Client: My target is a DinB-like domain-containing protein from a Saprospirales bacterium: MLLPFEAIIVNRRIFLSMLENYSLEQLNFIPKGYSNNIFWNIAHSVASMQLLVYSLSNSNWRIPKEIVKGYRNGTRPDRLYTQEEVDAVKSILVSSAEQCEKDYNDGYFGDYKGFSTATGFDMNSIEDAINFNLYHEGLHMGYILAIKRFLADIV

My starting minibinder is: SELLRELSKAEDKEPDTRASYYALVFYNYGRKHGLSPEQIKALIADTSSGEDRELTLEAIDSWLYFH

In silico complex, binder last:
Amino acid sequence: MLLPFEAIIVNRRIFLSMLENYSLEQLNFIPKGYSNNIFWNIAHSVASMQLLVYSLSNSNWRIPKEIVKGYRNGTRPDRLYTQEEVDAVKSILVSSAEQCEKDYNDGYFGDYKGFSTATGFDMNSIEDAINFNLYHEGLHMGYILAIKRFLADIV
Amino acid sequence: SELLRELSKAEDKEPDTRASYYALVFYNYGRKHGLSPEQIKALIADTSSGEDRELTLEAIDSWLYFH
């Protein structure tokens, strides 16, 4: 079965480019009526892979726990993120996806515990989780593109 | 019980990783038995102790609200 690691890594490079090219103010901007910002959506994608692939397979996370805990579901921007926090995510954005592919090929993952989202996605294997992860990162790319439309007034 | 056996599978993991897995186990159990989010949190509180309870309660929202 062909897994979508190439597409995931391409998406991580696109996210990295956004972190490099948007100002800290733009990354922190929450449009009226929205609950989050560009940076959170990017960091959330990184944290969510650890949940979907590592936690569901009873495997230790491969990135700092403060990043997983700081951006997983149930979190939201409640303060301005610092450049240091942005830089921490930049430093592992691509490498965490590359590590996930390596871990899959090396047989790192334990027995997969099944999970079904409230919206009806069923994951019964590590391969299902990796495939869903591509979808999920695409969802957050879509949120980012929607937020991007409000940035005309932000330096 | 089945719940306790599933929980034992992560005893050797990093505390936050273990708590994330525990939360998943409780989430799946709650879904199977028709428990509300509040009932799942009560179950965690009643069956866990110390740091594991605290970290598992911190982690459960990640599964409850995964979109």

Where does it sit?

Consultant: Mainly its second and fourth helices meet a hydrophobic patch on the target, comprising Leu51, Leu52, Leu56, Phe115 and Phe132, with polar loops and Lys65, Lys69 and Lys113 nearby. All structures and binding changes here are computed, not measured. Mutated residues are always the binder's, and the partners they touch are the target's.

Client: Tyr21 packs against Asn58 and Lys113, while Ser62 touches Arg72 and hydrogen-bonds to Asn73's backbone. Is Tyr21→Leu with Ser62→His favourable?

Consultant: No, it is predicted to be strongly unfavourable, with no reliable pose. Histidine may crowd the target loop, or Tyr21's ring may be missed.

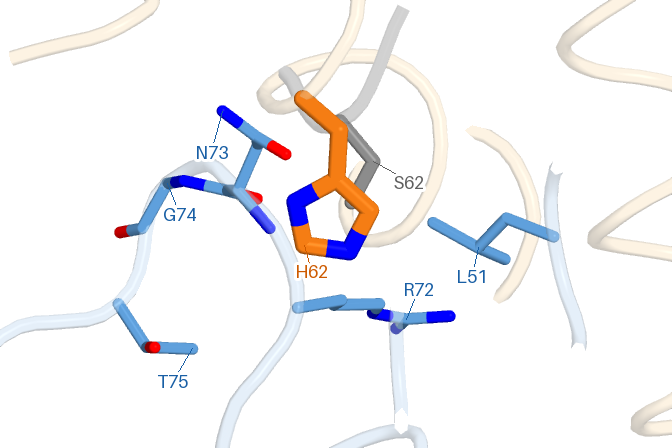
Ser62→His on the earlier pose near Arg72 and Asn73, with the old side chain gray, the new orange and target residues blue. Throughout, dashed lines are the polar contacts of just the one model drawn; some don't hold up in repeat predictions, and the text doesn't count them.

Client: Lys9's backbone bonds to target Asn58, and binder Glu58 forms a salt bridge with Lys69. Does Lys9→Arg with Glu58→Arg weaken or strengthen association?

Consultant: It weakens predicted association and leaves the placement uncertain. Arginine facing Lys69 plausibly turns attraction into repulsion.

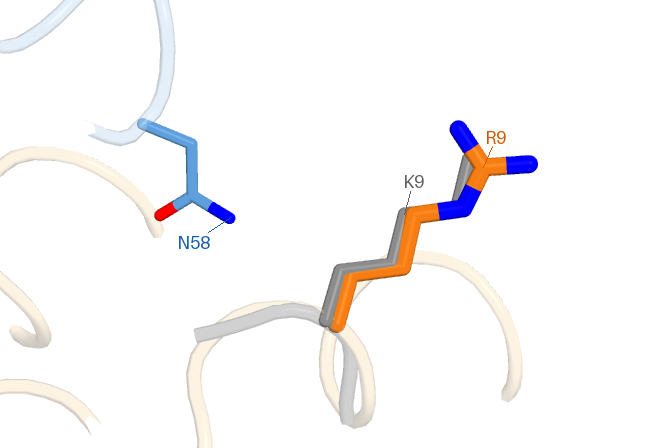
Lys9→Arg beside target Asn58.

Client: Trp63 rests on Leu51, Ser55, Leu56 and Phe115. Does Trp63→Tyr, with Tyr21→Phe and Ser62→Trp, give better affinity than the running best?

Consultant: No, far poorer predicted affinity, and no dependable pose. Tryptophan may be too bulky at 62, though any of the three could contribute.

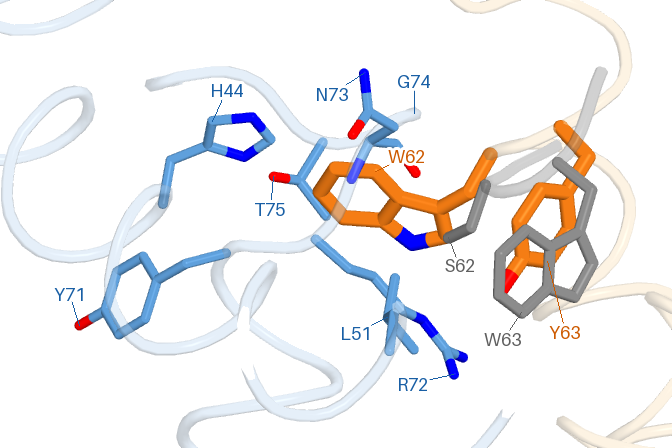
Ser62→Trp and Trp63→Tyr on the earlier pose near target Leu51, Arg72 and Asn73.

Client: Glu58 pairs with Lys69, and Ala59 grazes Arg72. Does Glu58→Ala with Ala59→Val weaken binding?

Consultant: Yes, greatly in the prediction, and no convincing complex forms. Alanine cannot make the salt bridge, and valine may add crowding. The starting design remains the running best.

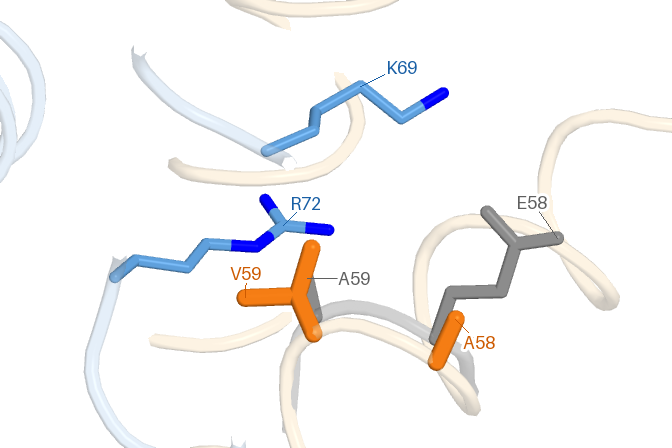
Glu58→Ala and Ala59→Val on the earlier pose beside target Lys69 and Arg72.

Client: Lys13 packs on Asn58 and Asn60 and bonds to Asn58's backbone; His67 only brushes His136, Leu139 and their neighbours. Is Lys13→Leu with His67→Ile likely to gain or lose affinity?

Consultant: It is predicted to gain, and becomes the running best. Leu13 lies against Asn58 and Ser59, while Ile67 packs on Leu139 and bonds to His136 through its backbone. Added nonpolar packing may outweigh the hydrogen bonds lost at binder positions 13 and 62.

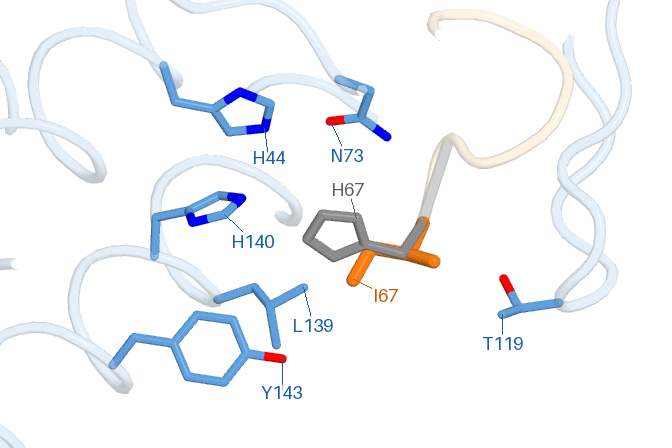
His67→Ile near target Leu139, His140 and Tyr143.

Client: Asp16 packs on Trp61 and pairs with Lys65 and Lys69, Ser62 touches Arg72, and Ile67 meets Leu139. Would Asp16→Ser, Ser62→Tyr and Ile67→Met improve our hit?

Consultant: No, a large predicted setback, without a trustworthy pose. Removing the acid beside two lysines and enlarging position 62 are both plausible causes.

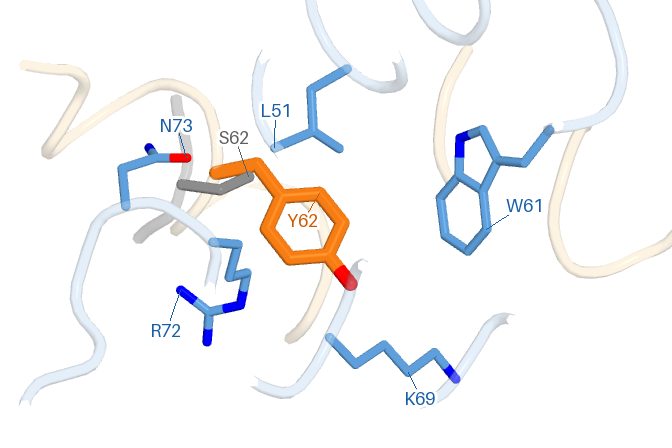
Ser62→Tyr near target Leu51, Arg72 and Asn73.

Client: Lys9 has its backbone bond to Asn58, and Thr17 packs on Asn60 and Trp61. Is Lys9→Thr with Thr17→Ser favourable?

Consultant: Yes, it is predicted to be, and both are carried forward. Thr9 keeps the backbone bond, while Ser17 stays against Asn60 and hydrogen-bonds to Trp61's backbone. Shedding a methyl group may let the hydroxyl approach that loop more easily.

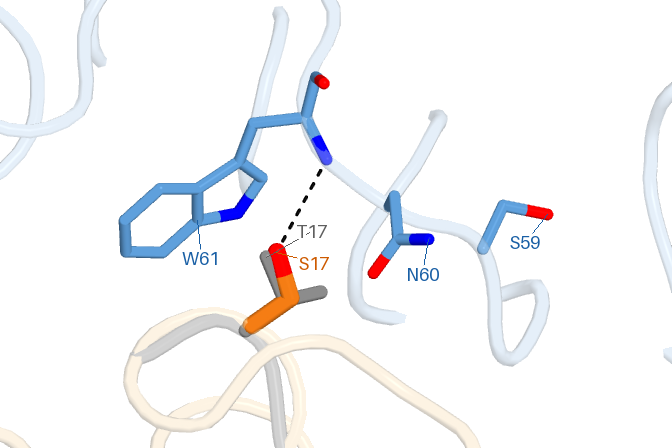
Thr17→Ser beside target Ser59, Asn60 and Trp61.

Client: Ser17 holds that loop, Tyr21 meets Asn58 and Lys113, and Leu24 packs on Leu56, Lys113 and Phe115. Do Ser17→Gln, Tyr21→Lys and Leu24→Gln weaken or strengthen association?

Consultant: They sharply weaken predicted association, leaving no credible pose. Polar side chains probably suit the hydrophobic patch poorly, and Lys21 could repel target Lys113.

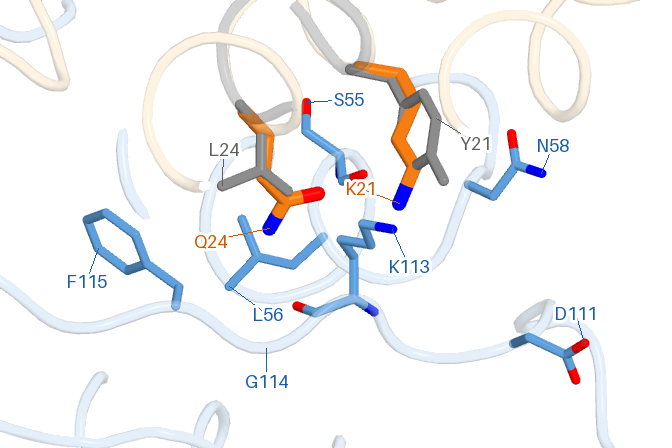
Leu24→Gln and Tyr21→Lys on the earlier pose near target Leu56, Lys113 and Phe115.

Client: Glu14 touches Asn60, Asn28 bonds to Gly114's backbone, and Trp63 covers the hydrophobic patch. Do Glu14→Asp, Asn28→Asp and Trp63→Tyr give better affinity?

Consultant: Yes, better predicted affinity, making this the running best. Asp14 keeps a backbone bond to Asn60, Asp28 forms a salt bridge with Lys113, and Tyr63 still covers Leu51, Leu56 and Phe115. Binder Tyr27 and Arg31 lose their bonds to Ser116's backbone, while Ser62 regains its bond to Asn73's. The new charge pair may help, but it isn't tested alone.

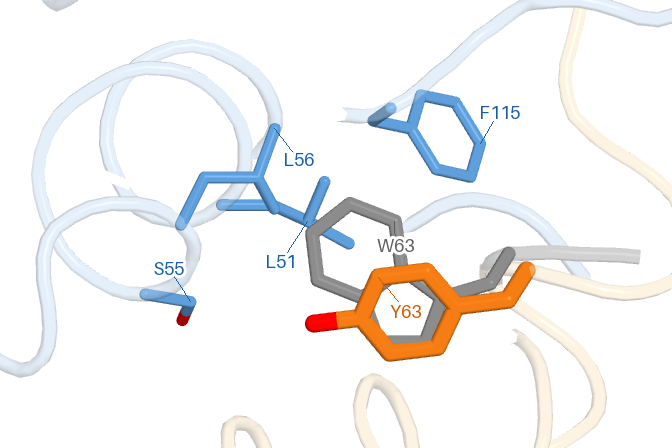
Trp63→Tyr against target Leu51, Ser55, Leu56 and Phe115.

Client: Ala10 skims Asn58, Leu13 lies along Asn58 to Asn60, and Ser20 bonds to Ser55 and packs on Trp61. Do Ala10→Gln, Leu13→His and Ser20→Leu weaken binding?

Consultant: Yes, severely in the prediction, with no settled pose. Leu20 lacks the hydroxyl for Ser55 and may not fit the space.

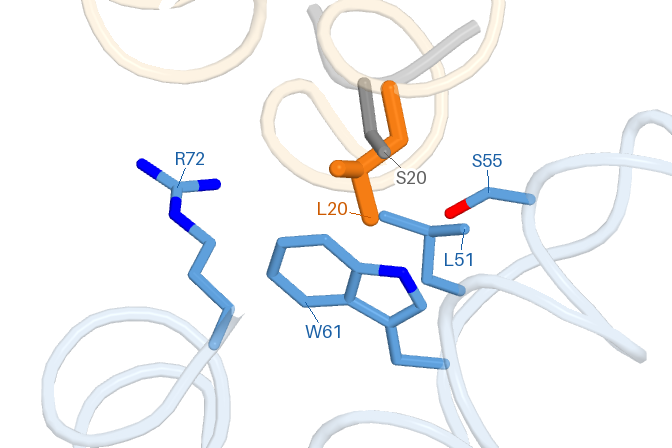
Ser20→Leu on the earlier pose near target Ser55 and Trp61.

Client: Tyr21 packs on Asn58 and Lys113, and Ile67 now just grazes Thr119. Is Tyr21→Trp with Ile67→Ser likely to gain or lose affinity?

Consultant: It is predicted to lose a great deal. Trp21 keeps both partners and adds Leu56, while Ser67 only brushes Asn73. These contacts don't explain the loss.

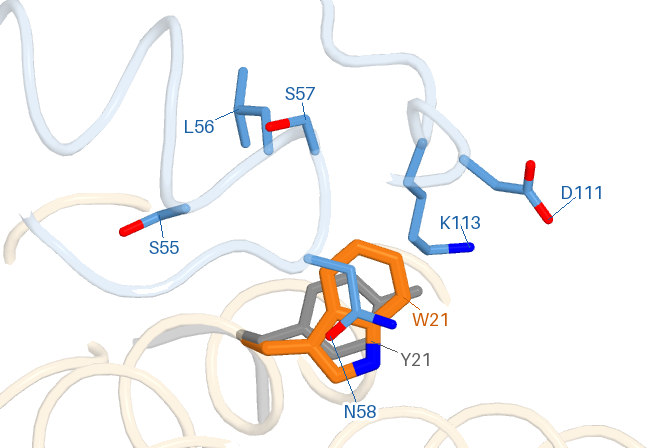
Tyr21→Trp near target Leu56, Asn58 and Lys113.

Client: Asp16 pairs with Lys65 and Lys69, Ser20 bonds to Ser55, and Leu24 meets Leu56 and Lys113. Would Asp16→Glu, Ser20→Leu and Leu24→Phe improve our hit?

Consultant: No, a major predicted setback, with the placement unresolved. All three enlarge side chains on one helix face, which may hold it off the target.

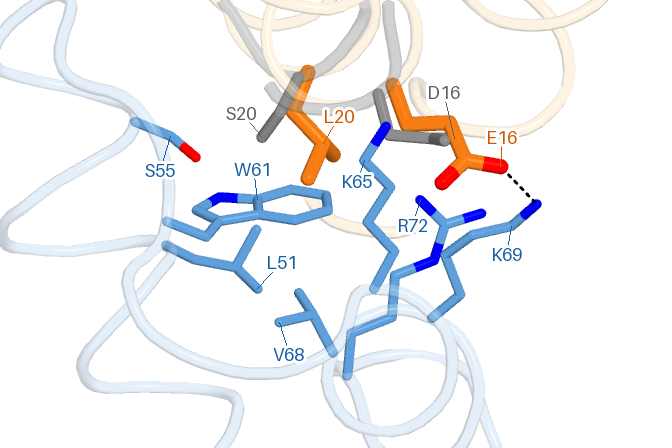
Asp16→Glu and Ser20→Leu near target Ser55, Trp61, Lys65 and Lys69.

Client: Tyr21 and Leu24 both lean on Lys113. Is Tyr21→Glu with Leu24→Tyr favourable?

Consultant: No, strongly unfavourable as modelled. Glu21 pairs with Lys113, and Tyr24 bonds to the backbones of Lys113 and Gly114. However, binder Asp28 loses its salt bridge and position 21 leaves Asn58, so the new contacts may merely displace more useful ones.

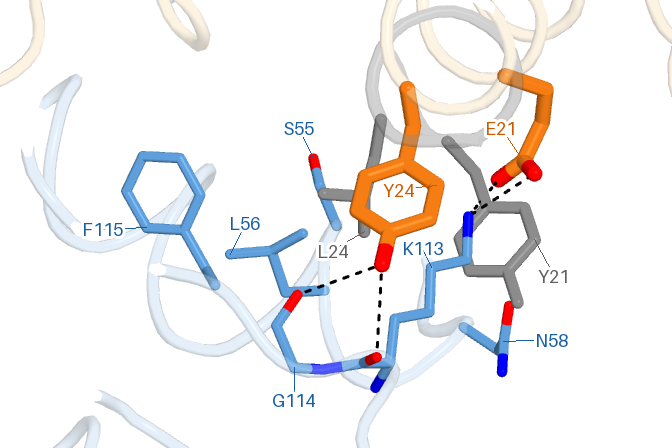
Leu24→Tyr and Tyr21→Glu near target Asn58, Lys113 and Gly114.

Client: Ser17 bonds to target Trp61's backbone, and binder Asp61 hardly reaches Asn73. Does Ser17→Leu with Asp61→Thr weaken or strengthen association?

Consultant: It greatly weakens predicted association, and no firm pose emerges. Like glutamine earlier, leucine may be too large at 17, and it lacks the hydroxyl.

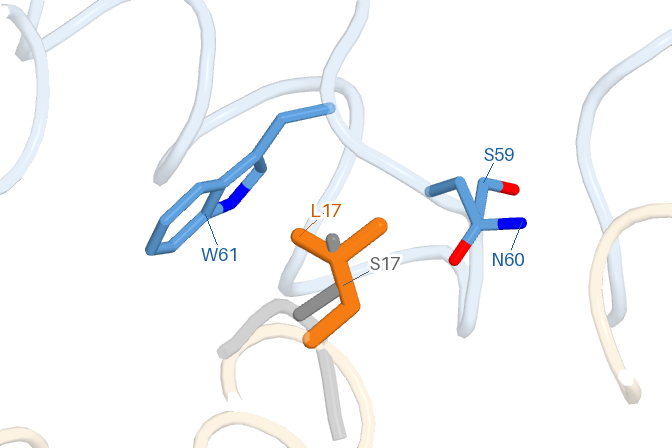
Ser17→Leu on the earlier pose beside target Asn60 and Trp61.

Client: Asp14's backbone bonds to Asn60, and Ser62 packs and hydrogen-bonds with Asn73. Does Asp14→Lys with Ser62→Trp give better affinity?

Consultant: No, much poorer predicted affinity. Lys14 keeps the backbone bond. Trp62 packs on Leu51, Arg72 and Asn73 but loses serine's hydrogen bonds, and binder Tyr63 comes off Leu51. The large ring probably intrudes on its neighbour's packing.

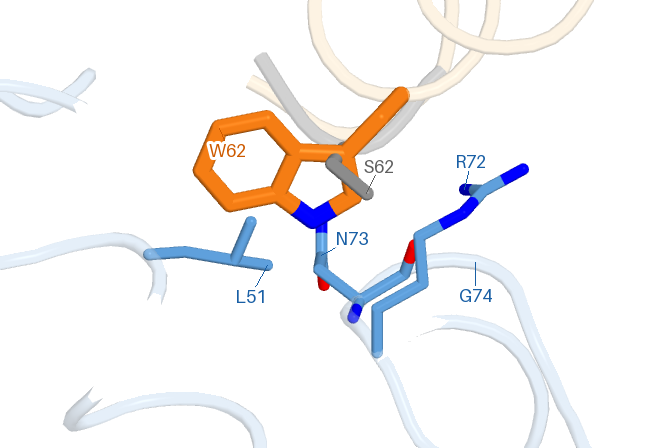
Ser62→Trp against target Leu51, Arg72 and Asn73.

Client: Tyr27 touches Phe115, Tyr65's backbone bonds to Asn73, and Phe66 packs on Leu52, Asn73, Phe115, Thr117 and Phe132. Do Tyr27→Phe, Tyr65→Phe and Phe66→Pro weaken binding?

Consultant: Yes, binding is predicted to weaken. Both new phenylalanines keep those contacts, but Pro66 only skims Asn73, and binder Tyr63 loses Leu51. Uncovering the hydrophobic patch is the likeliest cause.

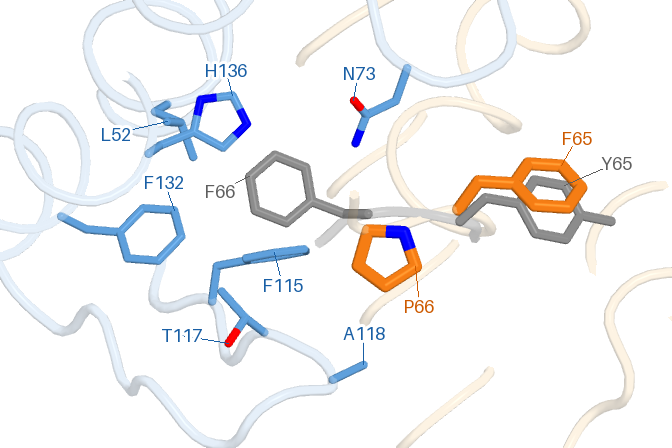
Phe66→Pro and Tyr65→Phe near target Leu52, Asn73, Phe115 and Phe132.

Client: Asp14 meets Asn60, Tyr21 meets target Asn58 and Lys113, and binder Glu58 pairs with Lys69. Are Asp14→Gln, Tyr21→Leu and Glu58→Leu likely to gain or lose affinity?

Consultant: They are predicted to lose heavily, with no reliable pose. Removing Tyr21's ring or the Lys69 salt bridge could explain it, consistent with earlier trials.

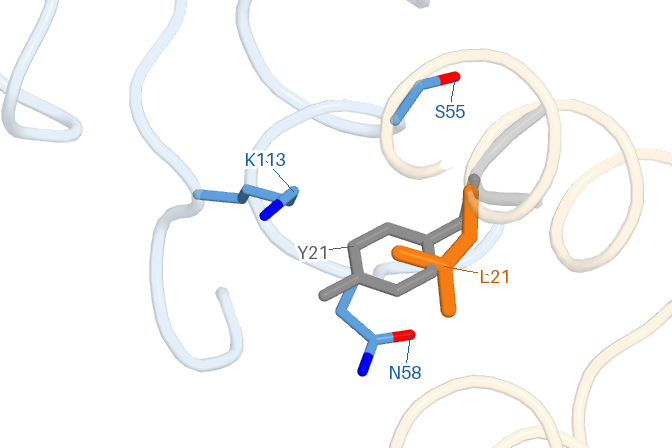
Tyr21→Leu on the earlier pose near target Asn58 and Lys113.

Client: Asp28 pairs with Lys113, binder Leu55 grazes Lys69, and Tyr63 covers Leu51, Leu56 and Phe115. Would Asp28→Tyr, Leu55→Ala and Tyr63→Leu improve our hit?

Consultant: No, a large predicted setback, and the pose is uncertain. Tyr28 cannot form the salt bridge, and leucine may cover the patch less fully than an aromatic ring.

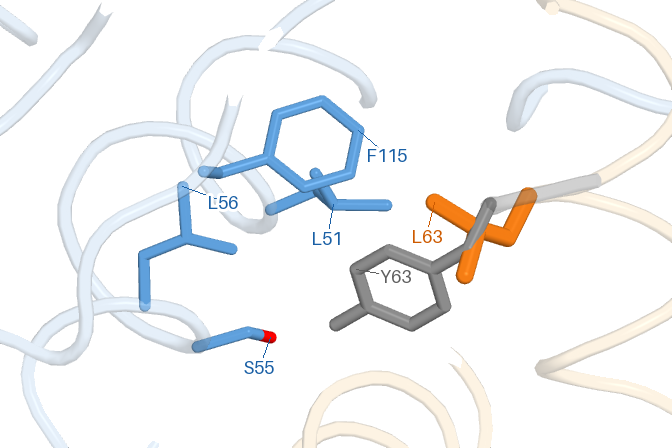
Tyr63→Leu on the earlier pose against target Leu51, Leu56 and Phe115.

Client: Which design is best overall?

Consultant: The one carrying Lys9→Thr, Lys13→Leu, Glu14→Asp, Thr17→Ser, Asn28→Asp, Trp63→Tyr and His67→Ile. It is predicted to bind far better than the start, with a confidently modelled interface: SELLRELSTAEDLDPDSRASYYALVFYDYGRKHGLSPEQIKALIADTSSGEDRELTLEAIDSYLYFI

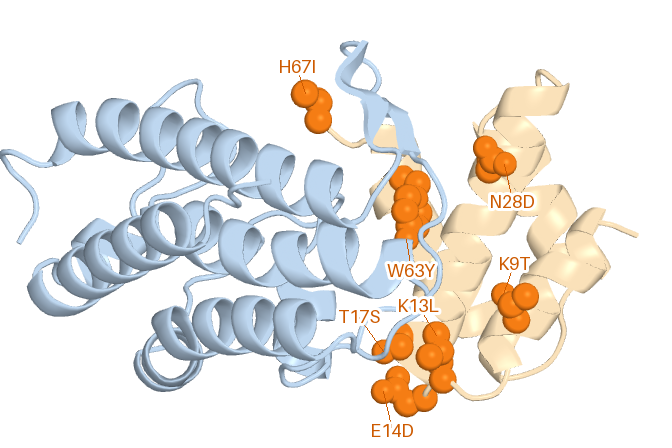
The final complex, with the target pale blue, the binder pale orange and side chains differing from the start as orange spheres.

Client: What does this target want from a binder?

Consultant: Mutations came in groups, so individual preferences are inferences. The predictions favour aromatic rings at binder positions 63 and 66 over the hydrophobic patch, supported by Leu24 and Tyr27, with Tyr21 against target Asn58 and Lys113. They favour acids facing the target's lysines: Asp16 for Lys65 and Lys69, Glu58 for Lys69, and Asp28 for Lys113. Small hydroxyl side chains suit binder positions 17, 20 and 62, while Thr9 and Leu13 fit along the target's Asn58 loop.

They argue against enlarging those serines, removing the acids, replacing Tyr21 or Leu24, or giving up the rings at 63 and 66. Extra contacts alone are no guide, since several variants add them and still lose predicted affinity.